# Antibody Fv mutations against a clostridial four-helix bundle

The target was a four-helix bundle protein from Clostridia, possibly one domain of a larger chain. Its binding site was a helical surface mixing charged and hydrophobic side chains.

Target sequence: MSVIKSKRTTSDMEFIANARKLEIYSIQKCVGFPKRYTFYVSQPIANAATRIYEDVKRGNSIYPLNQHEVQLRRDCFIRANAELQSMISQLEVAQELFGIEMDTLRFWVDIIDTEIRLVKAVMKSDRERYKDLP

Starting Fv: VH: EVQLVQSGGDLVQPGGSLRLSCAVSGFTFSSYAMTWVRQAPGRGLEWVSLIGSRSNTHYADSVKGRFTISRDNSKNTLYLQMNSLRVEDTAVYYCARALGGFIFVSGFDYWGQGTLVTVSS VL: DIQMTQSPSALSASVGDRVTITCQASQDIGLRFNWYQQKPGKAPKLLIYDEDNLHTGVPSRFSGGGSGTDFTFTISSLQPEDIATYYCHQSYNLPSTFGQGTKVELK

Computed backbone of the complex, before any changes:
């Protein structure tokens, strides 16, 4: 137990902060999309960003005592990464339908890619951190 | 089954022109970005050009202004028109499909068999 | 332009050996990093895309990894059919660029 506690780092908070950054940025940019696409494009993208933030928060709040709880935590991070990958495709649909300014699109996808890497790093760290749990 | 079948390679003199073709099947061609990659004899891979699903085009600096990538979605065919050819353009040319979308490509997942273009006097 | 520096340029290994190839990007390229296998006279074959995802039909002995600018490719147990040249590739920005290749040979 003490070894698990001593292995927590400030980097554990980076993936939460970046997911929040993604959510806020996505909402701000989707508000500026053409109004005719609010239901079909803007809402799905903003909602995906919210689900990603909720899943990483949910996974992070699980402090596992056994391998079953490790898997419950890991499932949250797997879902978040699947949604992150899917969001890139949603942005490309928006680009095809009405266009997104290229610097905006680059910045948006850089946040997504950063979050994918951070969540993968947390899952890798968890595998070592919790390997000896019953 | 995804297939990319290439044609149009030849021996040409410097300053000449050549058009390469890449006929595709087994996927929705109009939905994918397509690319040309070349490999000089005994050398590594060099990206040449990419065309997006909306027919927007991009070129390596070494071929810009001389080569033109195009696609005909009704014929499921990708083209590379090569003008003002130079000895250093000598290579095997591959067409390939870009995995993922136009903007954020996840590599080139299916490749044609390659066609040799030789530029010599 | 993003330069991809691959090492080693050649290696020799025995069947069953663990083989590791590294690639360094001249800037952070996110996850847009891929690995190809090329056998003589044949087109390249995508093995790994977006850092660590195995392409369809690729054996599990192949793996990728890394972060930021430094990426690795590993064959956990070399097989005779793995003798080829391996290329790293960034698809983050155009012009898309490849490493110079690593020739893997039997010892």
């Amino acid at each position: 137990m003490s070894v698990i506690k001593s292995k927590r780092t400030t980097s554990d908070m980076e993936f939460i902060a970046n997911a929040r950054k993604l959510e806020i940025y996505s909402i701000q940019k989707c508000v500026g999309f053409p109004k005719r696409y609010t239901f079909y494009v803007s809402q799905p993208i903003a909602n995906a960003a919210t689900r990603i933030y909720e899943d990483v928060k949910r996974g992070n709040s699980i402090y596992p005592l056994n391998q079953h709880e490790v898997q419950l935590r890991r499932d949250c991070f797997i879902r978040a990464n699947a949604e992150l990958q899917s969001m890139i495709s949603q942005l490309e649909v928006a680009q095809e339908l009405f266009g997104i300014e290229m610097d905006t699109l680059r910045f948006w996808v850089d946040i997504i890619d950063t979050e994918i890497r951070l969540v993968k790093a947390v899952m890798k760290s968890d595998r070592e951190r919790y390997k000896d749990l019953p | 089954e995804v297939q990319l079948v290439q044609s149009g390679g030849d021996l040409v003199q410097p300053g000449g022109s050549l058009r390469l073709s890449c006929a595709v099947s087994g996927f929705t061609f109009s939905s994918y970005a397509m690319t040309w990659v070349r490999q000089a004899p005994g050398r590594g891979l060099e990206w040449v050009s990419l065309i997006g699903s909306r027919s927007n085009t991009h070129y390596a600096d070494s071929v810009k202004g001389r080569f033109t990538i195009s696609r005909d979605n009704s014929k499921n065919t990708l083209y590379l028109q090569m003008n003002s050819l130079r000895v250093e353009d000598t290579a095997v040319y591959y067409c390939a499909r870009a995995l993922g979308g136009f903007i954020f490509v996840s590599g080139f997942d299916y490749w044609g068999q390659g066609t040799l273009v030789t530029v010599s006097s | 332009d993003i330069q991809m520096t691959q090492s080693p340029s050649a290696l020799s290994a025995s069947v069953g050996d663990r083989v590791t190839i590294t690639c360094q990007a001249s800037q952070d390229i996110g996850l847009r990093f891929n690995w190809y296998q090329q056998k003589p006279g044949k087109a390249p074959k995508l093995l790994i895309y977006d850092e660590d995802n195995l392409h369809t039909g690729v054996p599990s002995r192949f793996s990728g990894g890394g972060s930021g600018t430094d990426f690795t490719f590993t064959i956990s147990s070399l097989q005779p059919e793995d003798i080829a040249t391996y290329y790293c590739h960034q698809s983050y920005n155009l012009p898309s660029t490849f490493g110079q290749g690593t020739k893997v040979e039997l010892k």

All structures and binding changes here were computed, not measured. Binder residues are marked heavy or light, and numbering is sequential along each chain. The starting Fv was the first working design.

## 1. Heavy Phe104→Glu, light Arg32→Ile, light Glu51→Asp

Heavy Phe104, in CDR-H3, lay against target Glu92, Leu105, Arg106 and Val109. Light Arg32 formed a salt bridge with target Asp113, and light Glu51 grazed target Lys120. In terms of predicted binding, the mutant was a step backward. It could not be placed reliably, but charging a hydrophobic contact and removing a salt bridge were plausible costs.

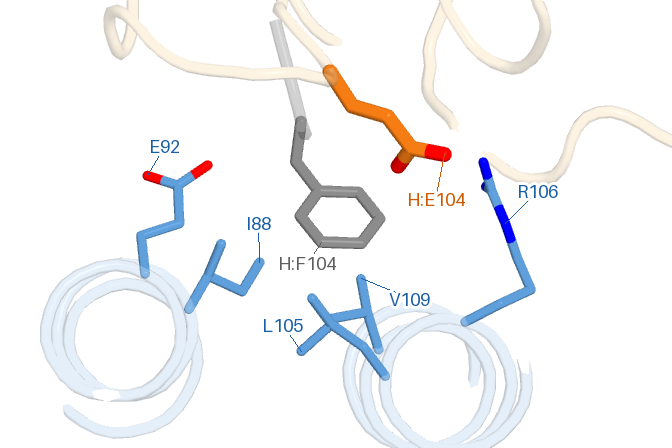
Heavy Phe104→Glu overlaid on the earlier pose (old side chain gray, new orange), with target Glu92, Leu105, Arg106 and Val109 in blue. Here and below, any dashes link polar atoms that lie close in one sampled model; only those that persist from model to model count as bonds in the text.

## 2. Heavy Arg54→Lys, heavy Ile103→Val, light Tyr92→Arg

Heavy Arg54 hydrogen-bonded to the backbone of target Gln95 and Glu96, while heavy Ile103 touched target Gln95 and Leu105. Light Tyr92, in CDR-L3, hydrogen-bonded to target Arg106 and Asp110. The expected effect on affinity was detrimental. The new contacts were uncertain, though an arginine beside target Arg106 may have been repelled.

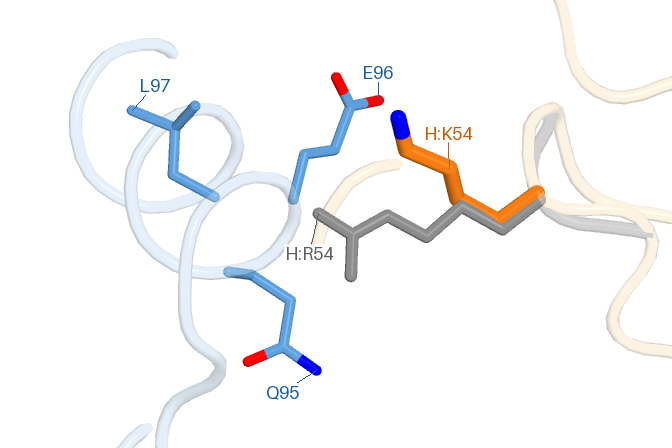
Heavy Arg54→Lys overlaid on the earlier pose, near target Gln95 and Glu96.

## 3. Heavy Ile103→Val, light Leu31→Asn, light Asp52→Asn

Heavy Ile103 met target Gln95 and Leu105, light Leu31 rested on target Ile116 and Arg117, and light Asp52 paired with target Lys120. The computed call was worse, with no dependable pose. The asparagines may have sacrificed both hydrophobic contact and charge pairing.

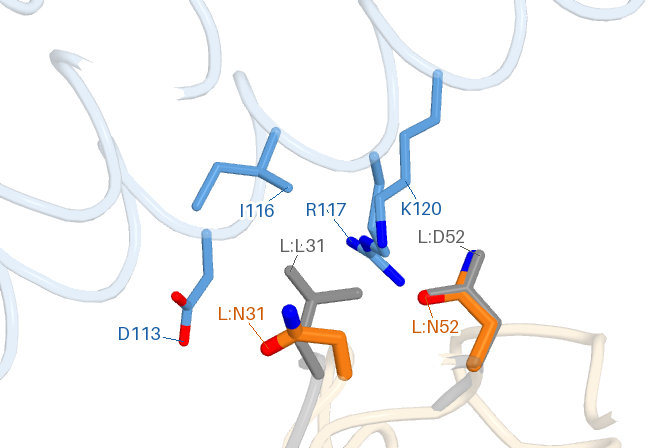
Light Leu31→Asn and Asp52→Asn overlaid on the earlier pose, near target Ile116, Arg117 and Lys120.

## 4. Heavy Phe102→Met, light Asp50→Asn, light Tyr92→Pro

Heavy Phe102 brushed target Glu92, light Asp50 had no stable partner, and light Tyr92 held target Arg106 and Asp110. The mutant was predicted to bind worse, and its placement was unclear. Proline lacks tyrosine's aromatic ring and hydroxyl and restricts the backbone, which could have disrupted CDR-L3.

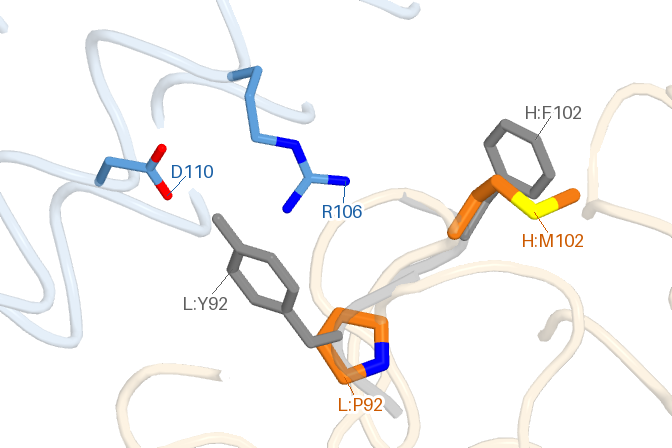
Light Tyr92→Pro and heavy Phe102→Met overlaid on the earlier pose, with target Arg106 and Asp110.

## 5. Heavy Ser106→Ala, light Leu31→Ile

Heavy Ser106 made no lasting contact, while light Leu31, in CDR-L1, touched target Ile116 and Arg117. For modelled binding, the pair was an improvement, and the mutant became the working design. Light Ile31 lay against target Asp113 and Ile116, heavy Ala106 stayed unengaged, and heavy Ser53 lost its hydrogen bond to target Glu96. Isoleucine's branching may have suited the helix surface, but neither mutation was tested alone.

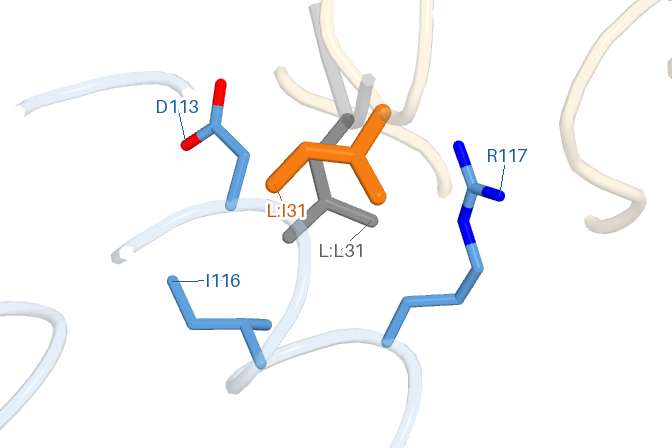
Light Leu31→Ile beside target Asp113, Ile116 and Arg117.

## 6. Light Gly30→Glu, Arg32→Lys and Asp52→Glu

Light Gly30 skimmed target Arg117, while light Arg32 and Asp52 formed salt bridges with target Asp113 and Lys120, respectively. The predicted effect on affinity was strongly detrimental. No reliable pose emerged. Added negative charge near target Asp110 and Asp113, or altered salt-bridge geometry, could have been responsible.

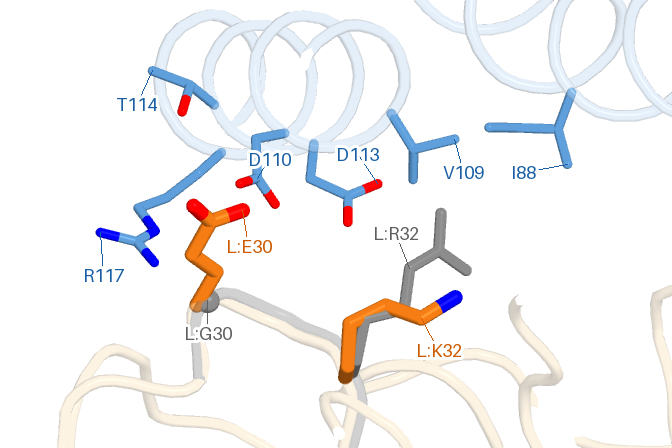
Light Arg32→Lys and Gly30→Glu overlaid on the earlier pose, near target Asp110, Asp113 and Arg117.

## 7. Heavy Leu99→His, heavy Phe104→Ser, light Tyr92→Trp

Heavy Leu99 grazed target Glu92, heavy Phe104 now leaned on target Met102 and Arg106, and light Tyr92 engaged target Arg106 and Asp110. The prediction came out far worse, with the pose unresolved. Serine probably gave up hydrophobic contact, and tryptophan lacked tyrosine's hydrogen-bonding hydroxyl.

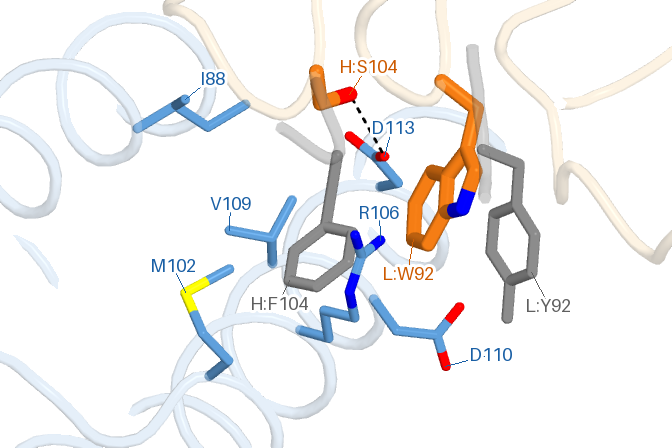
Light Tyr92→Trp and heavy Phe104→Ser with target Met102, Arg106 and Asp110.

## 8. Heavy Ser30→His, light Arg32→His

Heavy Ser30 only brushed target Glu96, whereas light Arg32 lay against target Asp113 in a salt bridge. This mutant was expected to bind far worse. Its contacts were uncertain, but a shorter, mostly neutral histidine was unlikely to preserve that bridge.

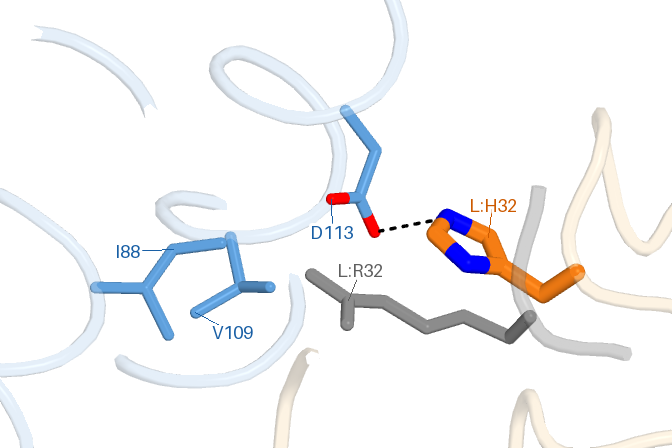
Light Arg32→His near target Ile88, Val109 and Asp113.

## 9. Heavy Ala33→Asn, light Glu51→Ala

Heavy Ala33 had no regular target partner, and light Glu51 now formed a salt bridge with target Lys120. In terms of computed binding, the pair was a large step backward, without a trustworthy pose. Losing the bridge may have mattered in this particular background, but the contacts did not explain so large a drop.

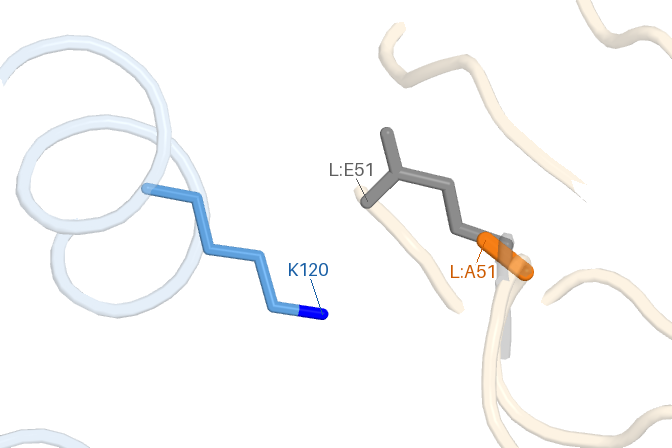
Light Glu51→Ala beside target Lys120.

## 10. Heavy Ser53→Lys, heavy Phe102→Leu, light Gly30→Ile

Heavy Ser53, in CDR-H2, was unengaged, and light Gly30 skimmed target Arg117. Heavy Phe102 now covered target Leu91, Glu92, Gln95 and Leu105. The modelled effect on affinity was strongly beneficial, and this became the working design.

Heavy Lys53 formed a salt bridge with target Glu96, light Ile30 settled against target Asp110 and Asp113, and heavy Leu102 retained contact with target Gln95. New charge pairing and added surface contact probably helped, although their shares could not be separated.

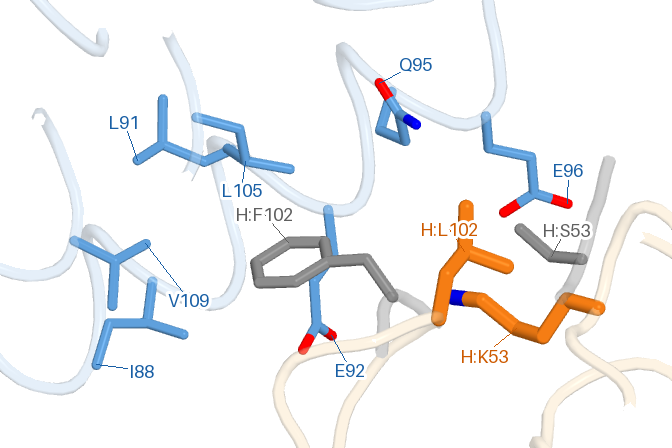
Heavy Phe102→Leu and Ser53→Lys with target Glu92, Gln95, Glu96 and Leu105.

## 11. Heavy Gly52→Ser, Val105→Leu and Gly107→Thr

None of these CDR-H2 and CDR-H3 residues consistently touched the target. The computed verdict was far worse. No clear pose explained it, though larger side chains might have distorted the loops.

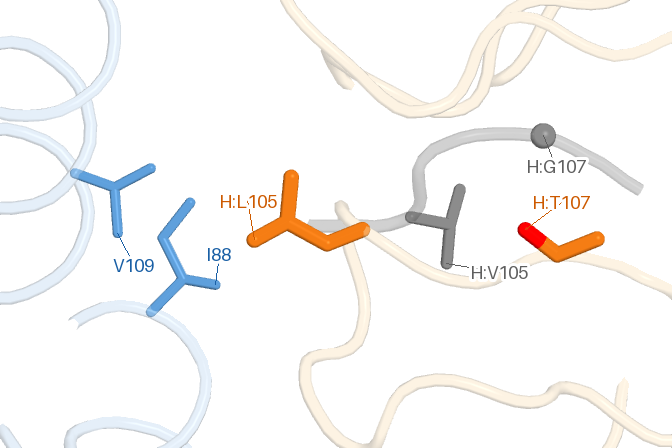
Heavy Val105→Leu and Gly107→Thr with target Ile88 and Val109.

## 12. Heavy Ser55→Gly and Ala98→Pro

Neither heavy Ser55 in CDR-H2 nor heavy Ala98 in CDR-H3 had a lasting target contact. The mutant was predicted to bind far worse and could not be positioned with confidence. Glycine loosens a backbone and proline constrains it, so altered loop shape was a possible cause.

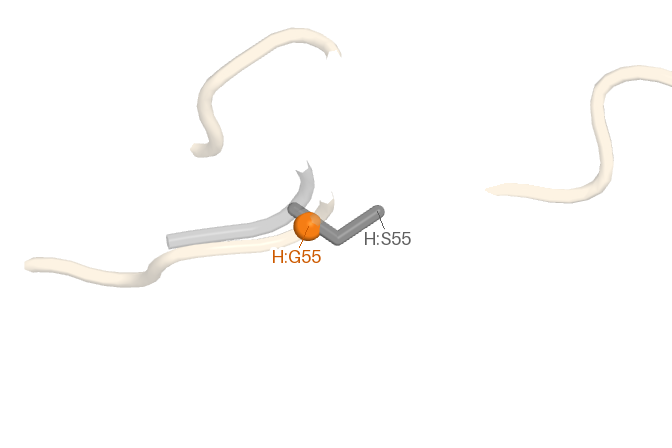
Heavy Ser55→Gly overlaid on the earlier pose, with no target residue close enough to draw.

## 13. Heavy Lys53→Tyr, heavy Phe104→Tyr, light Ile30→Leu

Heavy Lys53 paired with target Glu96, heavy Phe104 touched target Leu105 and Arg106, and light Ile30 met target Asp110 and Asp113. For predicted binding, this was a step backward.

Heavy Tyr53 touched target Glu96 without a salt bridge, and heavy Tyr104 kept only target Arg106. Light Leu30 preserved its position's contacts, and light Arg32 gained packing against target Asp113. The lost charge pair and hydrophobic contact likely outweighed that gain.

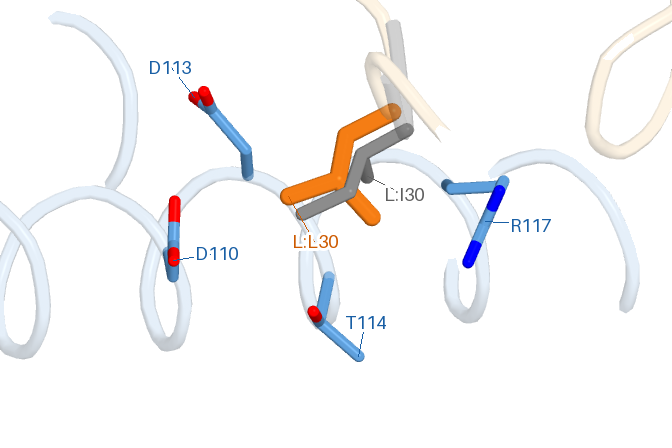
Light Ile30→Leu near target Asp110, Asp113 and Arg117.

## 14. Heavy Lys53→His, heavy Arg54→Leu, light Asp52→Tyr

Heavy Lys53 and light Asp52 formed salt bridges with target Glu96 and Lys120, respectively. Heavy Arg54 hydrogen-bonded to the backbone of target Gln95 and Glu96. The expected effect on affinity was severely detrimental. The pose was uncertain, but removing complementary charges at both ends of the site was a likely cause.

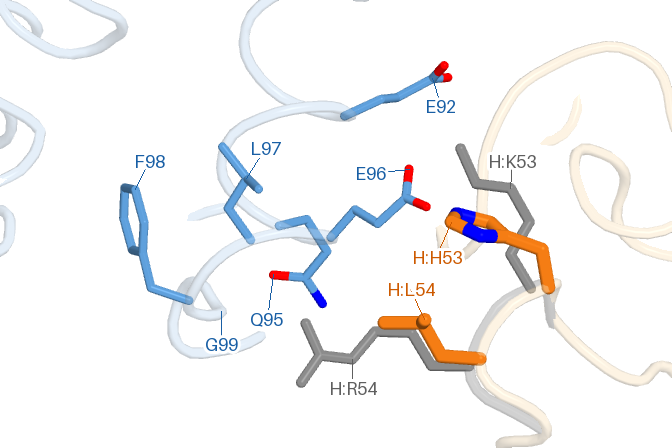
Heavy Arg54→Leu and Lys53→His overlaid on the earlier pose, near target Gln95 and Glu96.

## 15. Heavy Ala33→Asn, heavy Ile103→Val, light Phe33→Leu

Heavy Ile103 rested on target Met102, while the other two residues lacked stable target contacts. The computed call was better, making this the working design. Heavy Val103 only grazed target Met102 and the others stayed unengaged, so contacts did not explain the gain. Both heavy mutations had appeared in poorer mutants, a reminder that a combination's outcome need not apply to each member.

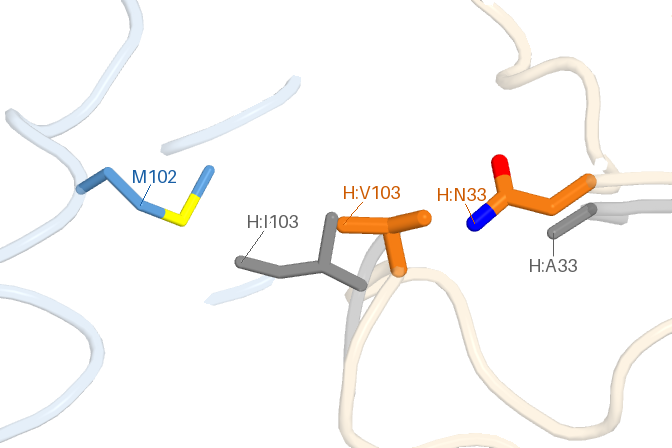
Heavy Ile103→Val and Ala33→Asn with target Met102.

## 16. Heavy Arg54→Lys and Leu102→Ile

Heavy Arg54 hydrogen-bonded to the backbone of target Glu96, and heavy Leu102 now touched target Glu92, Gln95 and Leu105. The mutant was predicted to bind about as well and was not carried forward. Heavy Lys54 lay against target Glu96, while heavy Ile102 had no persistent contact. Retaining positive charge may have cushioned the change.

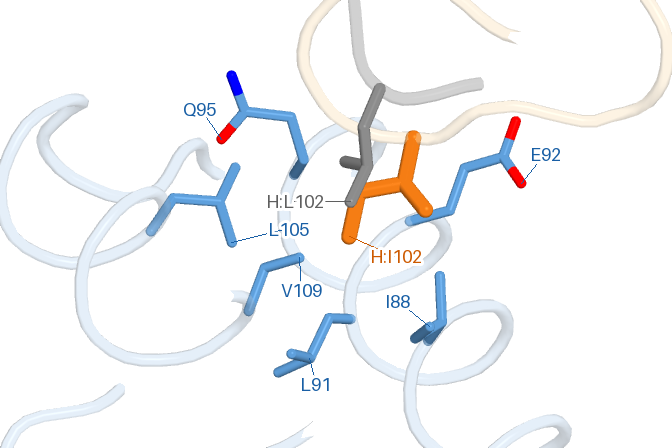
Heavy Leu102→Ile near target Glu92, Gln95 and Leu105.

## 17. Heavy Gly107→Thr, light Glu51→Ala, light Asn93→Gln

Heavy Gly107 was unengaged, light Glu51 paired with target Lys120, and light Asn93 hydrogen-bonded to target Arg106. In terms of predicted binding, this was neither a gain nor a loss, and the working design stayed unchanged. None of the new residues held a target contact. Light Asp52 and Tyr92, which shared those target partners, may have made the lost interactions dispensable here.

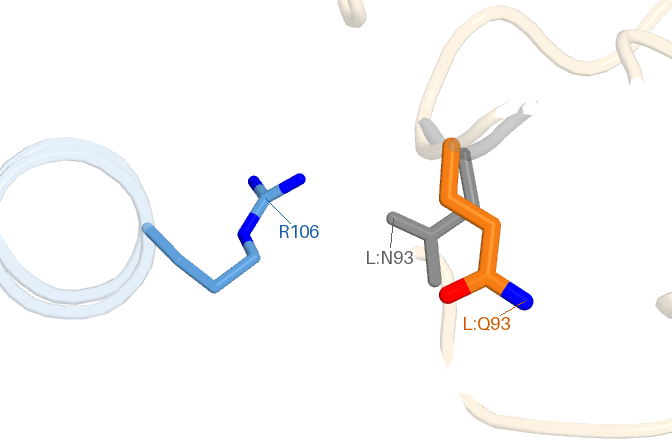
Light Asn93→Gln beside target Arg106.

## Final design and what the predictions favored

Mutant 15 was the best overall, with far better predicted binding than the start and a confidently modelled interface. It carried heavy Ala33→Asn, Ser53→Lys, Phe102→Leu, Ile103→Val and Ser106→Ala, plus light Gly30→Ile, Leu31→Ile and Phe33→Leu.

Final Fv: VH: EVQLVQSGGDLVQPGGSLRLSCAVSGFTFSSYNMTWVRQAPGRGLEWVSLIGKRSNTHYADSVKGRFTISRDNSKNTLYLQMNSLRVEDTAVYYCARALGGLVFVAGFDYWGQGTLVTVSS VL: DIQMTQSPSALSASVGDRVTITCQASQDIIIRLNWYQQKPGKAPKLLIYDEDNLHTGVPSRFSGGGSGTDFTFTISSLQPEDIATYYCHQSYNLPSTFGQGTKVELK

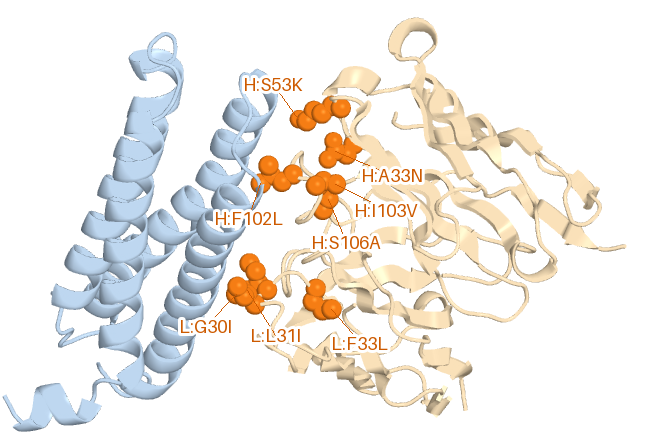
The final complex, with the target pale blue, the binder pale orange and side chains changed from the start as orange spheres.

The predictions favored a hydrophobic center flanked by complementary charges. Heavy Phe104 covered target Met102, Leu105, Arg106 and Val109, with an aliphatic residue at heavy 102 and the heavy Gly101 backbone bonded to target Glu92. Light Tyr92 supplied a ring and hydrogen bonds for target Arg106 and Asp110, while isoleucines at light 30 and 31 followed the target helix from Asp110 to Arg117.

The preferred charges were positive at heavy 53 and 54 for target Glu96, arginine at light 32 for target Asp113, and aspartate at light 52 for target Lys120. Light Asp28, never varied, paired with target Arg117.

Because every mutant combined mutations, single-position preferences remained inferences. The predictions disfavored combinations that replaced heavy Phe104 or light Arg32, Asp52 or Tyr92, removed the positive charges of CDR-H2, or risked reshaping the heavy loops, even at positions that did not touch the target.